# Design review: a three-helix minibinder against an EfeO-type cupredoxin-like domain

The target is an EfeO-type cupredoxin-like domain-containing protein, and the binder is a minibinder of three helices. Cupredoxin-like domains are built mainly from beta strands, with loops joining them. Every structure and every outcome below was computed; nothing was measured, and whether any of these designs really binds is unknown.

Target sequence: MIQKMLWIALAAIALLAGNALAQNSGTVTIALAARNSAFDRETITVPAGARVIIHFENRDRIPHNVSVYENGRAVKVIYYGRIINGLQDVQYEFTAPAQPGTHFFRCDLHPRGMIGDFVVE

Starting binder sequence: DEEEEIEKEEEEFLESMENLLKQAKEKGNKKAEKILKKIIKAFKKYRKKRNPGNKKLTSKYIKELDKLMKKYFQ

Predicted structure:
């Protein structure tokens, strides 16, 4: 518990330092949870080119992840989020596409019912 | 019920990986073909062994699957 929070904080600090050197100040933090094999939101909306931090909380006892794809065919990945076990959390960090558009997110392990739109505006 | 819904989700995952494998074979992409075969095998092992009440056992199979998925999407 404490060690997980420490690693998350260290990753966030390193990310902020890198952003300052790269002059990237557009960071958005998204809270997302999974329970009963469903996400707690159907849409994630971020600015184009933003640094996205998804704090993903798995409230189920089975594994989940969050991946972002160009569209619902789930062939071209934008970001693969690592799989976490039940009752764990993770921070996913990636840069949003530079162009506005509607994309797709899902749990790869549960692709029928654990889906949503990843909107870049 | 919950188990039936989970099994439907798992079948959809397998179908999507099998479709990617078919595409890789058609395009002659041997690297993707090899990795996708390993993903399918690892996921079938996970399906057979999954135990929501035993995190250590599930973690073993999930770590292998995660490694292969990351390699494919790299």
């Amino acid at each position: 518990m404490i060690q997980k929070m420490l690693w998350i904080a260290l990753a966030a600090i390193a990310l902020l330092a890198g952003n300052a050197l790269a002059q990237n100040s557009g960071t958005v933090t998204i809270a997302l949870a999974a329970r009963n094999s469903a996400f707690d939101r159907e849409t994630i909306t971020v600015p184009a080119g933003a640094r996205v931090i998804i704090h993903f909380e798995n409230r189920d006892r089975i594994p989940h992840n969050v991946s972002v794809y160009e569209n619902g065919r789930a062939v071209k990945v934008i970001y693969y989020g690592r799989i976490i076990n039940g009752l764990q959390d993770v921070q996913y960090e990636f840069t949003a596409p530079a162009q506005p558009g509607t994309h797709f997110f899902r749990c790869d392990l549960h692709p029928r019912g654990m889906i949503g739109d990843f909107v870049v505006e | 019920d919950e188990e039936e819904e989970i099994e439907k989700e798992e079948e959809e995952f397998l179908e999507s990986m099998e479709n990617l494998l078919k595409q890789a074979k058609e395009k002659g992409n041997k690297k993707a073909e090899k990795i996708l075969k390993k993903i399918i095998k690892a996921f079938k092992k996970y399906r057979k062994k999954r135990n929501p009440g035993n995190k250590k056992l599930t973690s073993k199979y999930i770590k292998e699957l995660d490694k292969l998925m990351k390699k494919y999407f790299q």

The site combined strand residues such as the target's Y69, Y80 and R106 with loop residues around P63, V75, I83 and the stretch from D108 to R112. It offered both greasy and polar surface, including an arginine, R112, at one edge. In the starting model, the binder's helix 1 faced the target's 108–113 loop: F13 packed on D108, L109 and P111, while E9 contacted H110 and R112. Helix 3 lay along another part of the site, with I62 and L65 against the target's I83, D66 hydrogen-bonded to Y80, and F73 among Y69, V77 and Y80. Helix 2 added F43 and Y46. Each design below changed the running best, which at first was this starting binder.

1. The first design carried the mutation F13M, in the middle of helix 1. It was a much poorer predicted binder, so the start remained the running best. F13 had packed on the target's D108, L109 and P111, and M13 still touched all three. Nearby, however, E12 lost its packing on P111, F43 its packing on L109 and T58 its packing on P63. Methionine is greasy but not aromatic, so the flat ring may have mattered here.

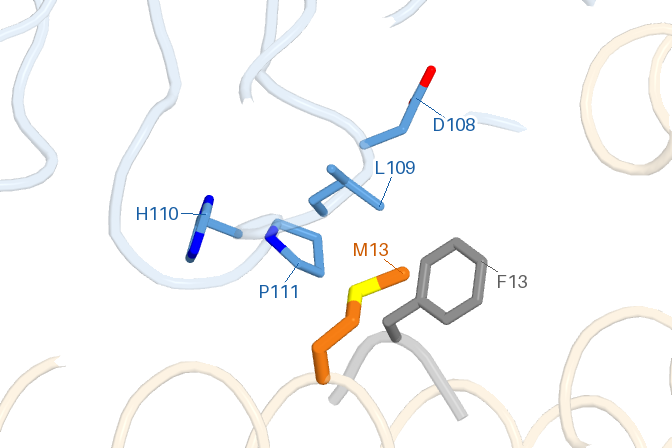
Close-up of F13M, with the old side chain gray, the new one orange and the target's D108, L109, H110 and P111 blue. These views use one predicted model apiece and draw its polar contacts as dashes; the discussion ignores those that don't recur across predictions.

2. The next design combined Y46L in helix 2 with I62L and L65F in helix 3. It was predicted to bind far worse and was not kept. Before the change, Y46 packed on the target's P63, I62 on P63 and I83, and L65 on I83. Afterward, none of the three new side chains could be placed reliably against the target. All three mutations kept a greasy character, so a loss of fit is a more likely cause than a loss of greasiness, but the design cannot say which one did the harm.

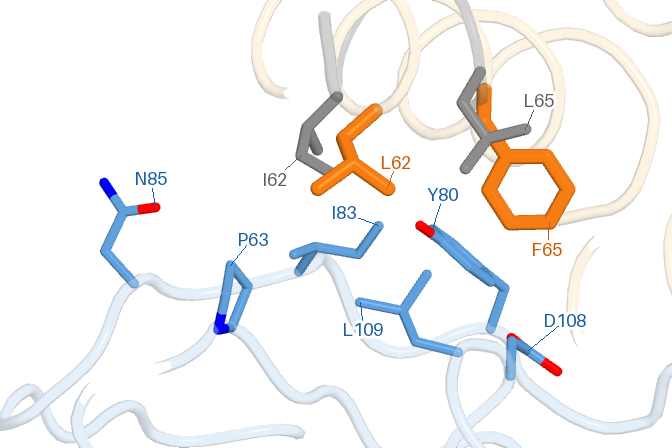
Close-up of I62L and L65F, with the target's P63, Y80, I83, N85, D108 and L109.

3. E9D shortened an acidic side chain in helix 1. The mutation was predicted to be harmful, and the running best stood. E9 had packed on the target's H110 and R112, and its side chain had hydrogen-bonded to the backbone of R112 and G113. D9 kept all of this and also touched P111. The listed contacts therefore do not explain the decline.

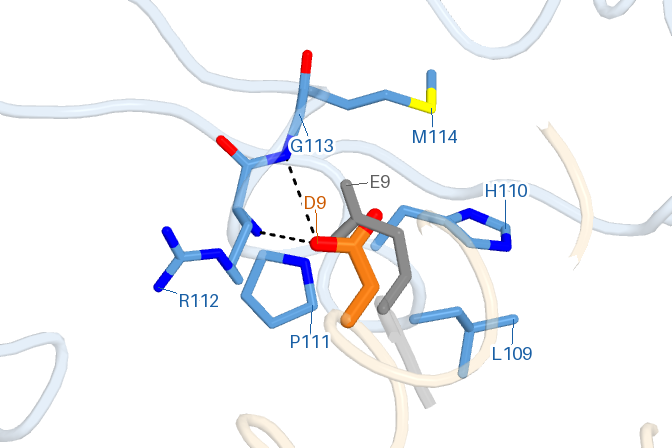
Close-up of E9D, with the target's L109, H110, P111, R112, G113 and M114.

4. E9I replaced the same acid with a greasy, uncharged side chain. The prediction showed no clear change, and the mutation was not carried forward. I9 kept only the packing on the target's H110, giving up R112 and the backbone hydrogen bonds. E12, F43 and T58 also each lost a contact, while the binder's I62 gained one with N85. That so much could go without a clear penalty suggests the polar contacts of E9 counted for little in the prediction.

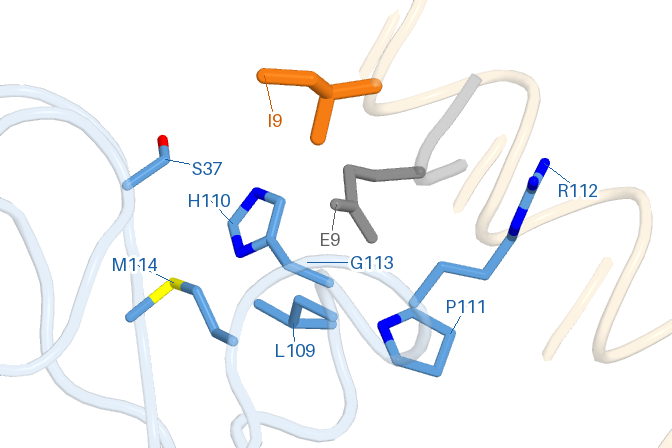
Close-up of E9I, with the target's S37, L109, H110, P111, R112, G113 and M114.

5. L20R put a long, charged side chain farther along helix 1. This was a better predicted binder and became the running best. L20 had packed on the target's V75; R20 instead used its side chain to hydrogen-bond to the backbone of A74 and V75. Exposed backbone is polar, so an arginine that can hydrogen-bond to it may suit this loop better than a leucine.

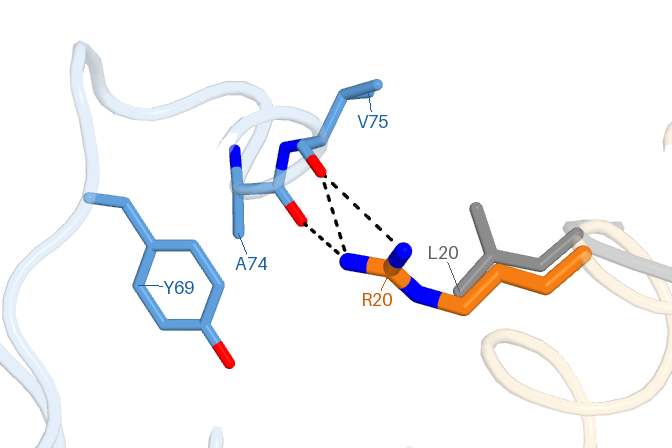
Close-up of L20R, with the target's Y69, A74 and V75.

6. Three mutations came together on that background: E9Q in helix 1, K49A in helix 2 and F73H in helix 3. The combination was predicted to bind better and became the new running best. Q9 traded its contacts with the target's P111, R112 and G113 for a hydrogen bond to S37, keeping H110. H73 still packed on Y69, V77 and Y80, as F73 had, and added a hydrogen bond to Y69. Position 49 had no steady contact before or after. R20 also gained a hydrogen bond to the backbone of R73, though it now sat near the like-charged R106. Histidine is both aromatic and polar, which may suit a tyrosine-lined spot, but the gain cannot be assigned to any one mutation.

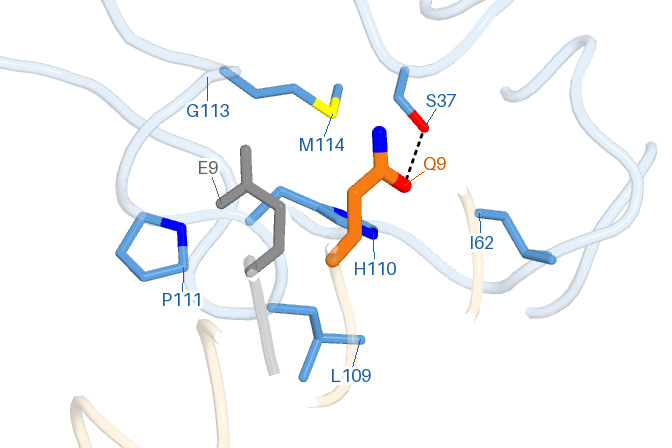
Close-up of E9Q, with the target's S37, I62, L109, H110, P111, G113 and M114.

7. D1S at the binder's start, K34R in helix 2 and N54D in a loop were tried as a set. Predicted binding was essentially unchanged, and the running best stayed. None of these positions had a steady target contact with either side chain, which fits the flat result.

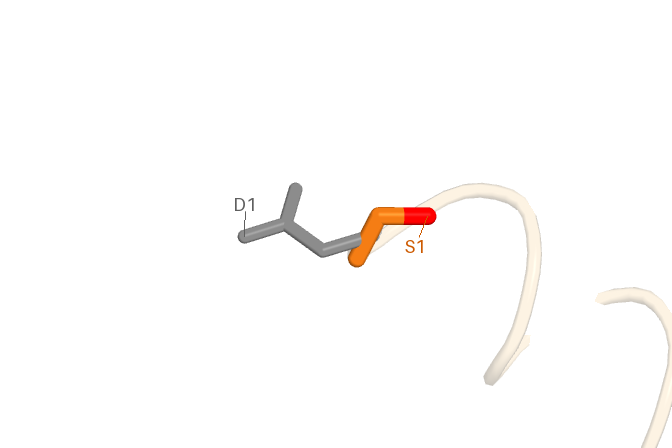
Close-up of D1S, where no target residue is close enough to be drawn.

8. This design joined E12K and E15K in helix 1 with Y46L in helix 2. It was a poorer predicted binder and was set aside. E12 had formed a salt bridge with the target's R112; K12 still packed there, but with the same charge as the arginine. E15 had made only a marginal contact with R112, and K15 made none. L46 held P63 more weakly than Y46 had. Lost charge pairing is a plausible contributor, but the three effects cannot be separated.

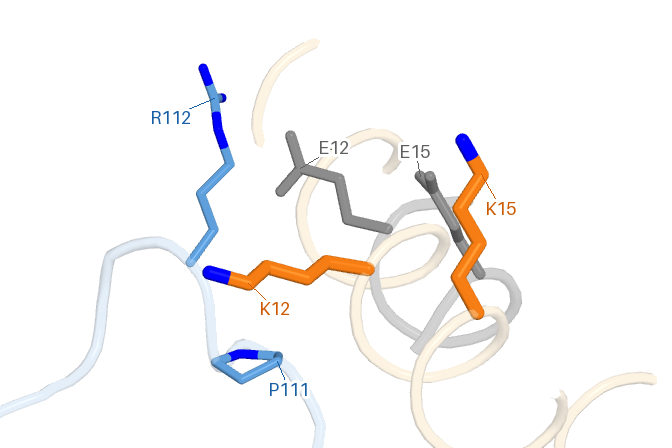
Close-up of E12K and E15K, with the target's P111 and R112.

9. E64K reversed a charge in helix 3. It was predicted to be harmless, with no clear gain, and was not adopted. Neither E64 nor K64 had a steady contact with the target, so there was little for the new charge to act on.

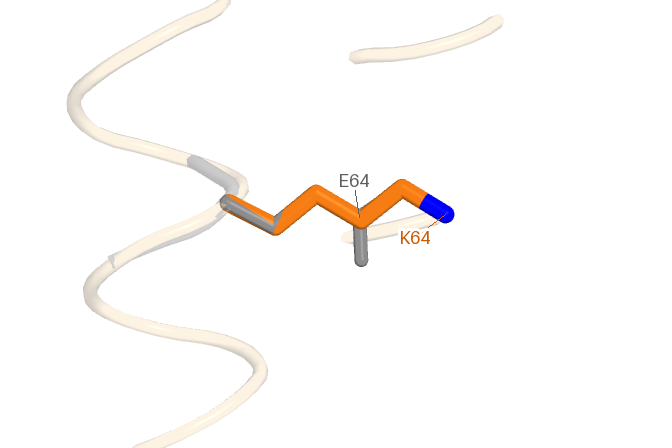
Close-up of E64K, where no target residue is close enough to be drawn.

10. S16D introduced an acid in helix 1. Predicted binding stayed about level, and the running best was kept. S16 had only grazed the target's P111, whereas D16 packed on it and formed a salt bridge with R106. At the same time, R20 lost its hydrogen bond to the backbone of R73. One contact may have offset the other.

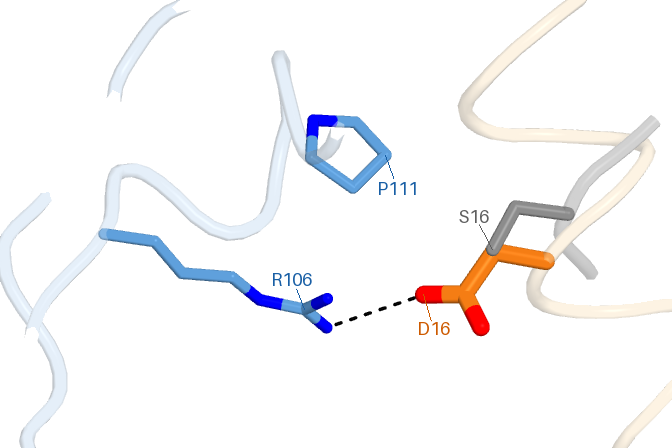
Close-up of S16D, with the target's R106 and P111.

11. L65F was tested by itself in helix 3. The mutation was predicted to be harmful and was dropped. F65 kept the packing on the target's I83 and reached L109 as well, but F13 lost its own packing on D108 and L109. The larger ring may have intruded on ground that F13 had been using.

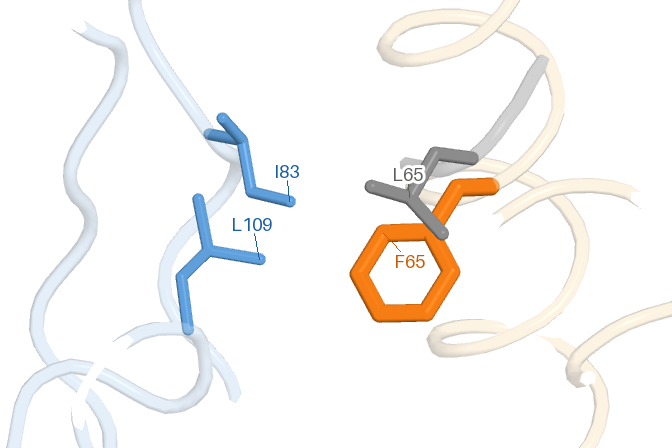
Close-up of L65F, with the target's I83 and L109.

12. I62K placed a charge in helix 3. It was predicted to bind far worse, and the running best was unchanged. I62 had packed on the target's P63 and I83, while K62 could not be placed there with any confidence. A charged side chain is a poor match for two greasy partners.

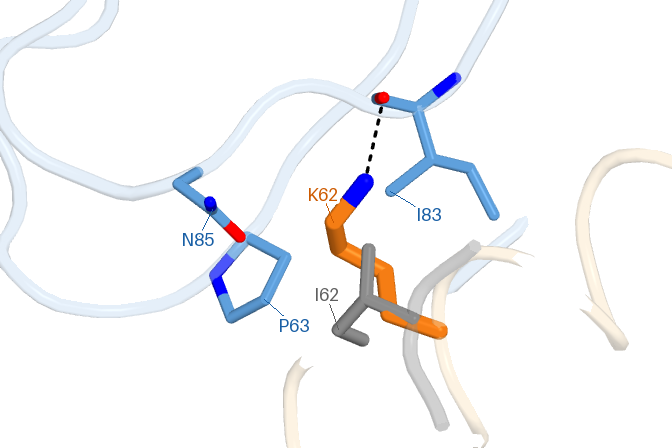
Close-up of I62K, with the target's P63, I83 and N85.

13. K70R exchanged one positive side chain for another near the end of helix 3. There was no clear predicted difference, so K70 stayed. Both side chains packed on the target's Y80, and the charge was preserved.

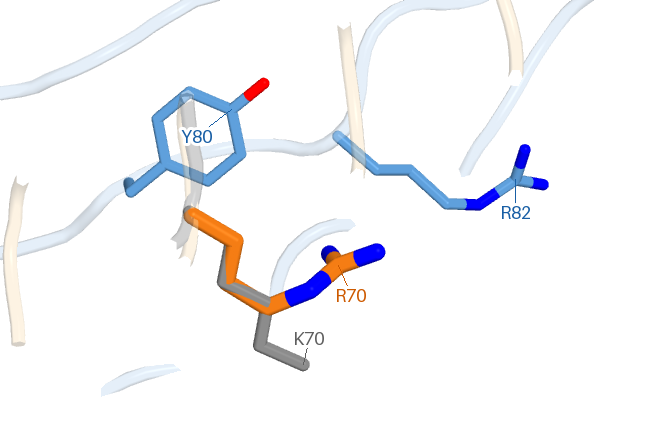
Close-up of K70R, with the target's Y80 and R82.

14. S16D returned, now with K34R and E64K. The set was predicted to be harmless but no improvement, and it was not carried forward. D16 again gained the salt bridge with the target's R106 and packing on P111, and R20 again lost its hydrogen bond to the backbone of R73. Positions 34 and 64 remained without steady contacts.

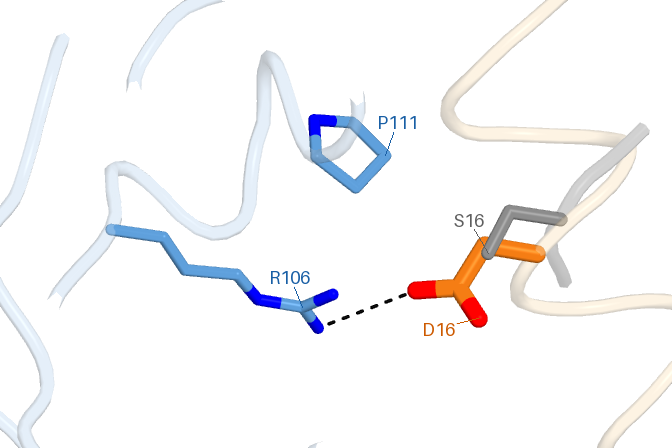
Close-up of S16D in this combination, with the target's R106 and P111.

15. K70N removed the positive charge at position 70. Its predicted binding matched the running best too closely to separate them, and K70 was retained. N70 still packed on the target's Y80, which suggests that the charge was not essential there.

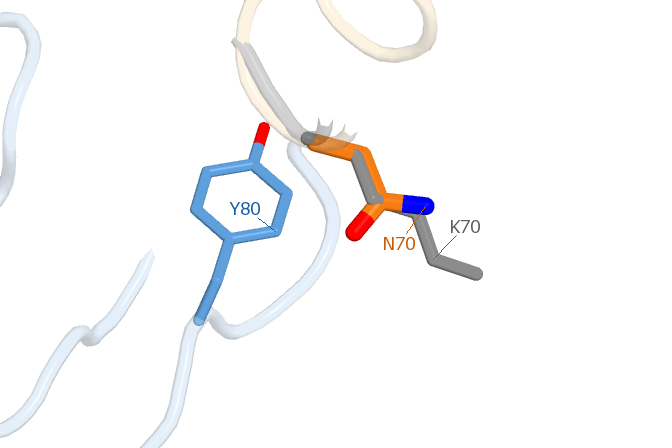
Close-up of K70N, with the target's Y80.

16. K8R was a like-for-like swap of charge in helix 1. It made no clear difference to predicted binding and was not adopted. In the running best, K8 had no steady target contact, and R8 found none either.

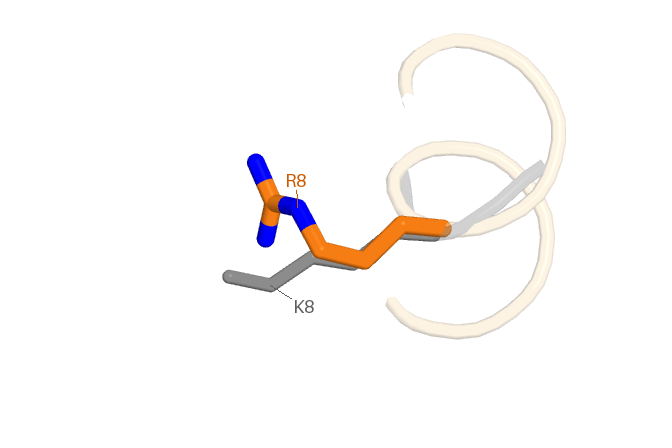
Close-up of K8R, where no target residue is close enough to be drawn.

17. S59A took a hydroxyl group away from helix 3. It was predicted to be harmless, and the running best stood. Both side chains only brushed the target's N85, although the binder's I62 now packed on that residue too. So slight a contact left little to lose.

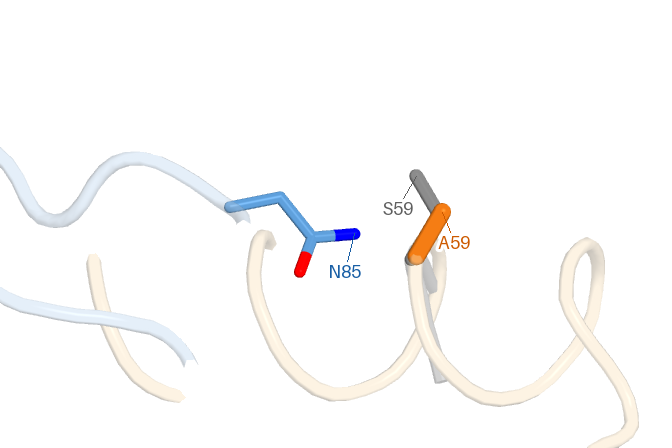
Close-up of S59A, with the target's N85.

18. Q9E restored the original acid at position 9 on the newer background. Predicted binding was about the same, and Q9 was kept. E9 made the same contacts as Q9, a hydrogen bond to the target's S37 and packing on H110, while S59 gained a hydrogen bond to N85. With those contacts in place, the charge appeared to matter little.

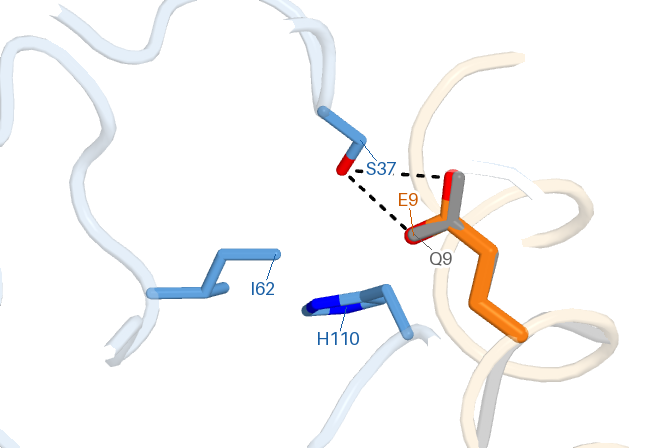
Close-up of Q9E, with the target's S37, I62 and H110.

19. S16D, L65V and K70N were combined across helices 1 and 3. The design was neither clearly better nor clearly worse in prediction, and the running best remained. D16 formed its salt bridge with the target's R106, while R20 lost the hydrogen bond to the backbone of R73. V65, smaller than leucine, only just reached I83, and N70 kept Y80. Small gains and losses may have cancelled, so this does not prove that valine alone is harmless.

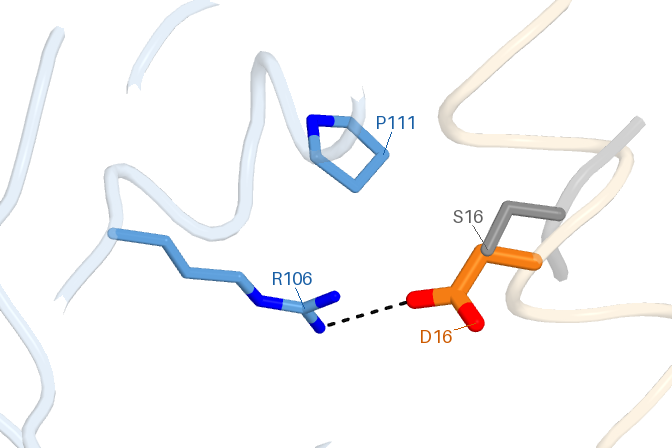
Close-up of S16D in this combination, with the target's R106 and P111.

The overall best was the design from paragraph 6, which carried E9Q, L20R, K49A and F73H. It was a far better predicted binder than the start.

Final binder sequence: DEEEEIEKQEEEFLESMENRLKQAKEKGNKKAEKILKKIIKAFKKYRKARNPGNKKLTSKYIKELDKLMKKYHQ

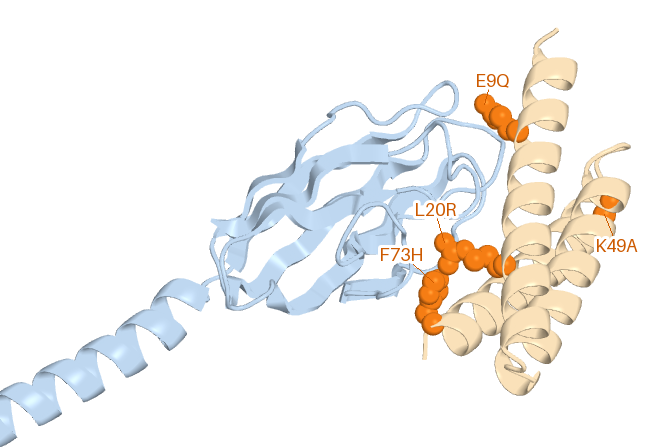
The whole final complex, with the target pale blue, the binder pale orange and the side chains that differ from the start shown as orange spheres.

The predictions favor a binder that presents a greasy core with polar contacts around it. At position 13, they favor phenylalanine over methionine against the target's D108 and L109. At position 62, isoleucine suits P63 and I83, and a lysine there should be avoided. Position 65 favors leucine over the larger phenylalanine; valine was tolerated only in company. Y46, which packs on P63, is worth keeping, although its replacement by leucine was never tested alone.

Around that core, arginine at position 20 is favored for its reach to the backbone of the 73–75 loop. Histidine at position 73 keeps contact with Y69, V77 and Y80 and adds a hydrogen bond, but its benefit was not isolated. An acid at position 12 can pair with R112, and placing lysines on this side of helix 1 looks unwise, though that warning also comes from a combination. D66, bonded to Y80 and the backbone of I83, was never varied and is best left alone.

Position 9 accepts glutamate or glutamine, while aspartate was predicted to be harmful. Position 16 can take an aspartate to meet R106, but no net gain was predicted. Position 70 tolerates lysine, arginine or asparagine against Y80. Changes at positions without steady target contact, such as 8 and 64, brought no clear predicted benefit, so further effort is better spent where the binder meets the target.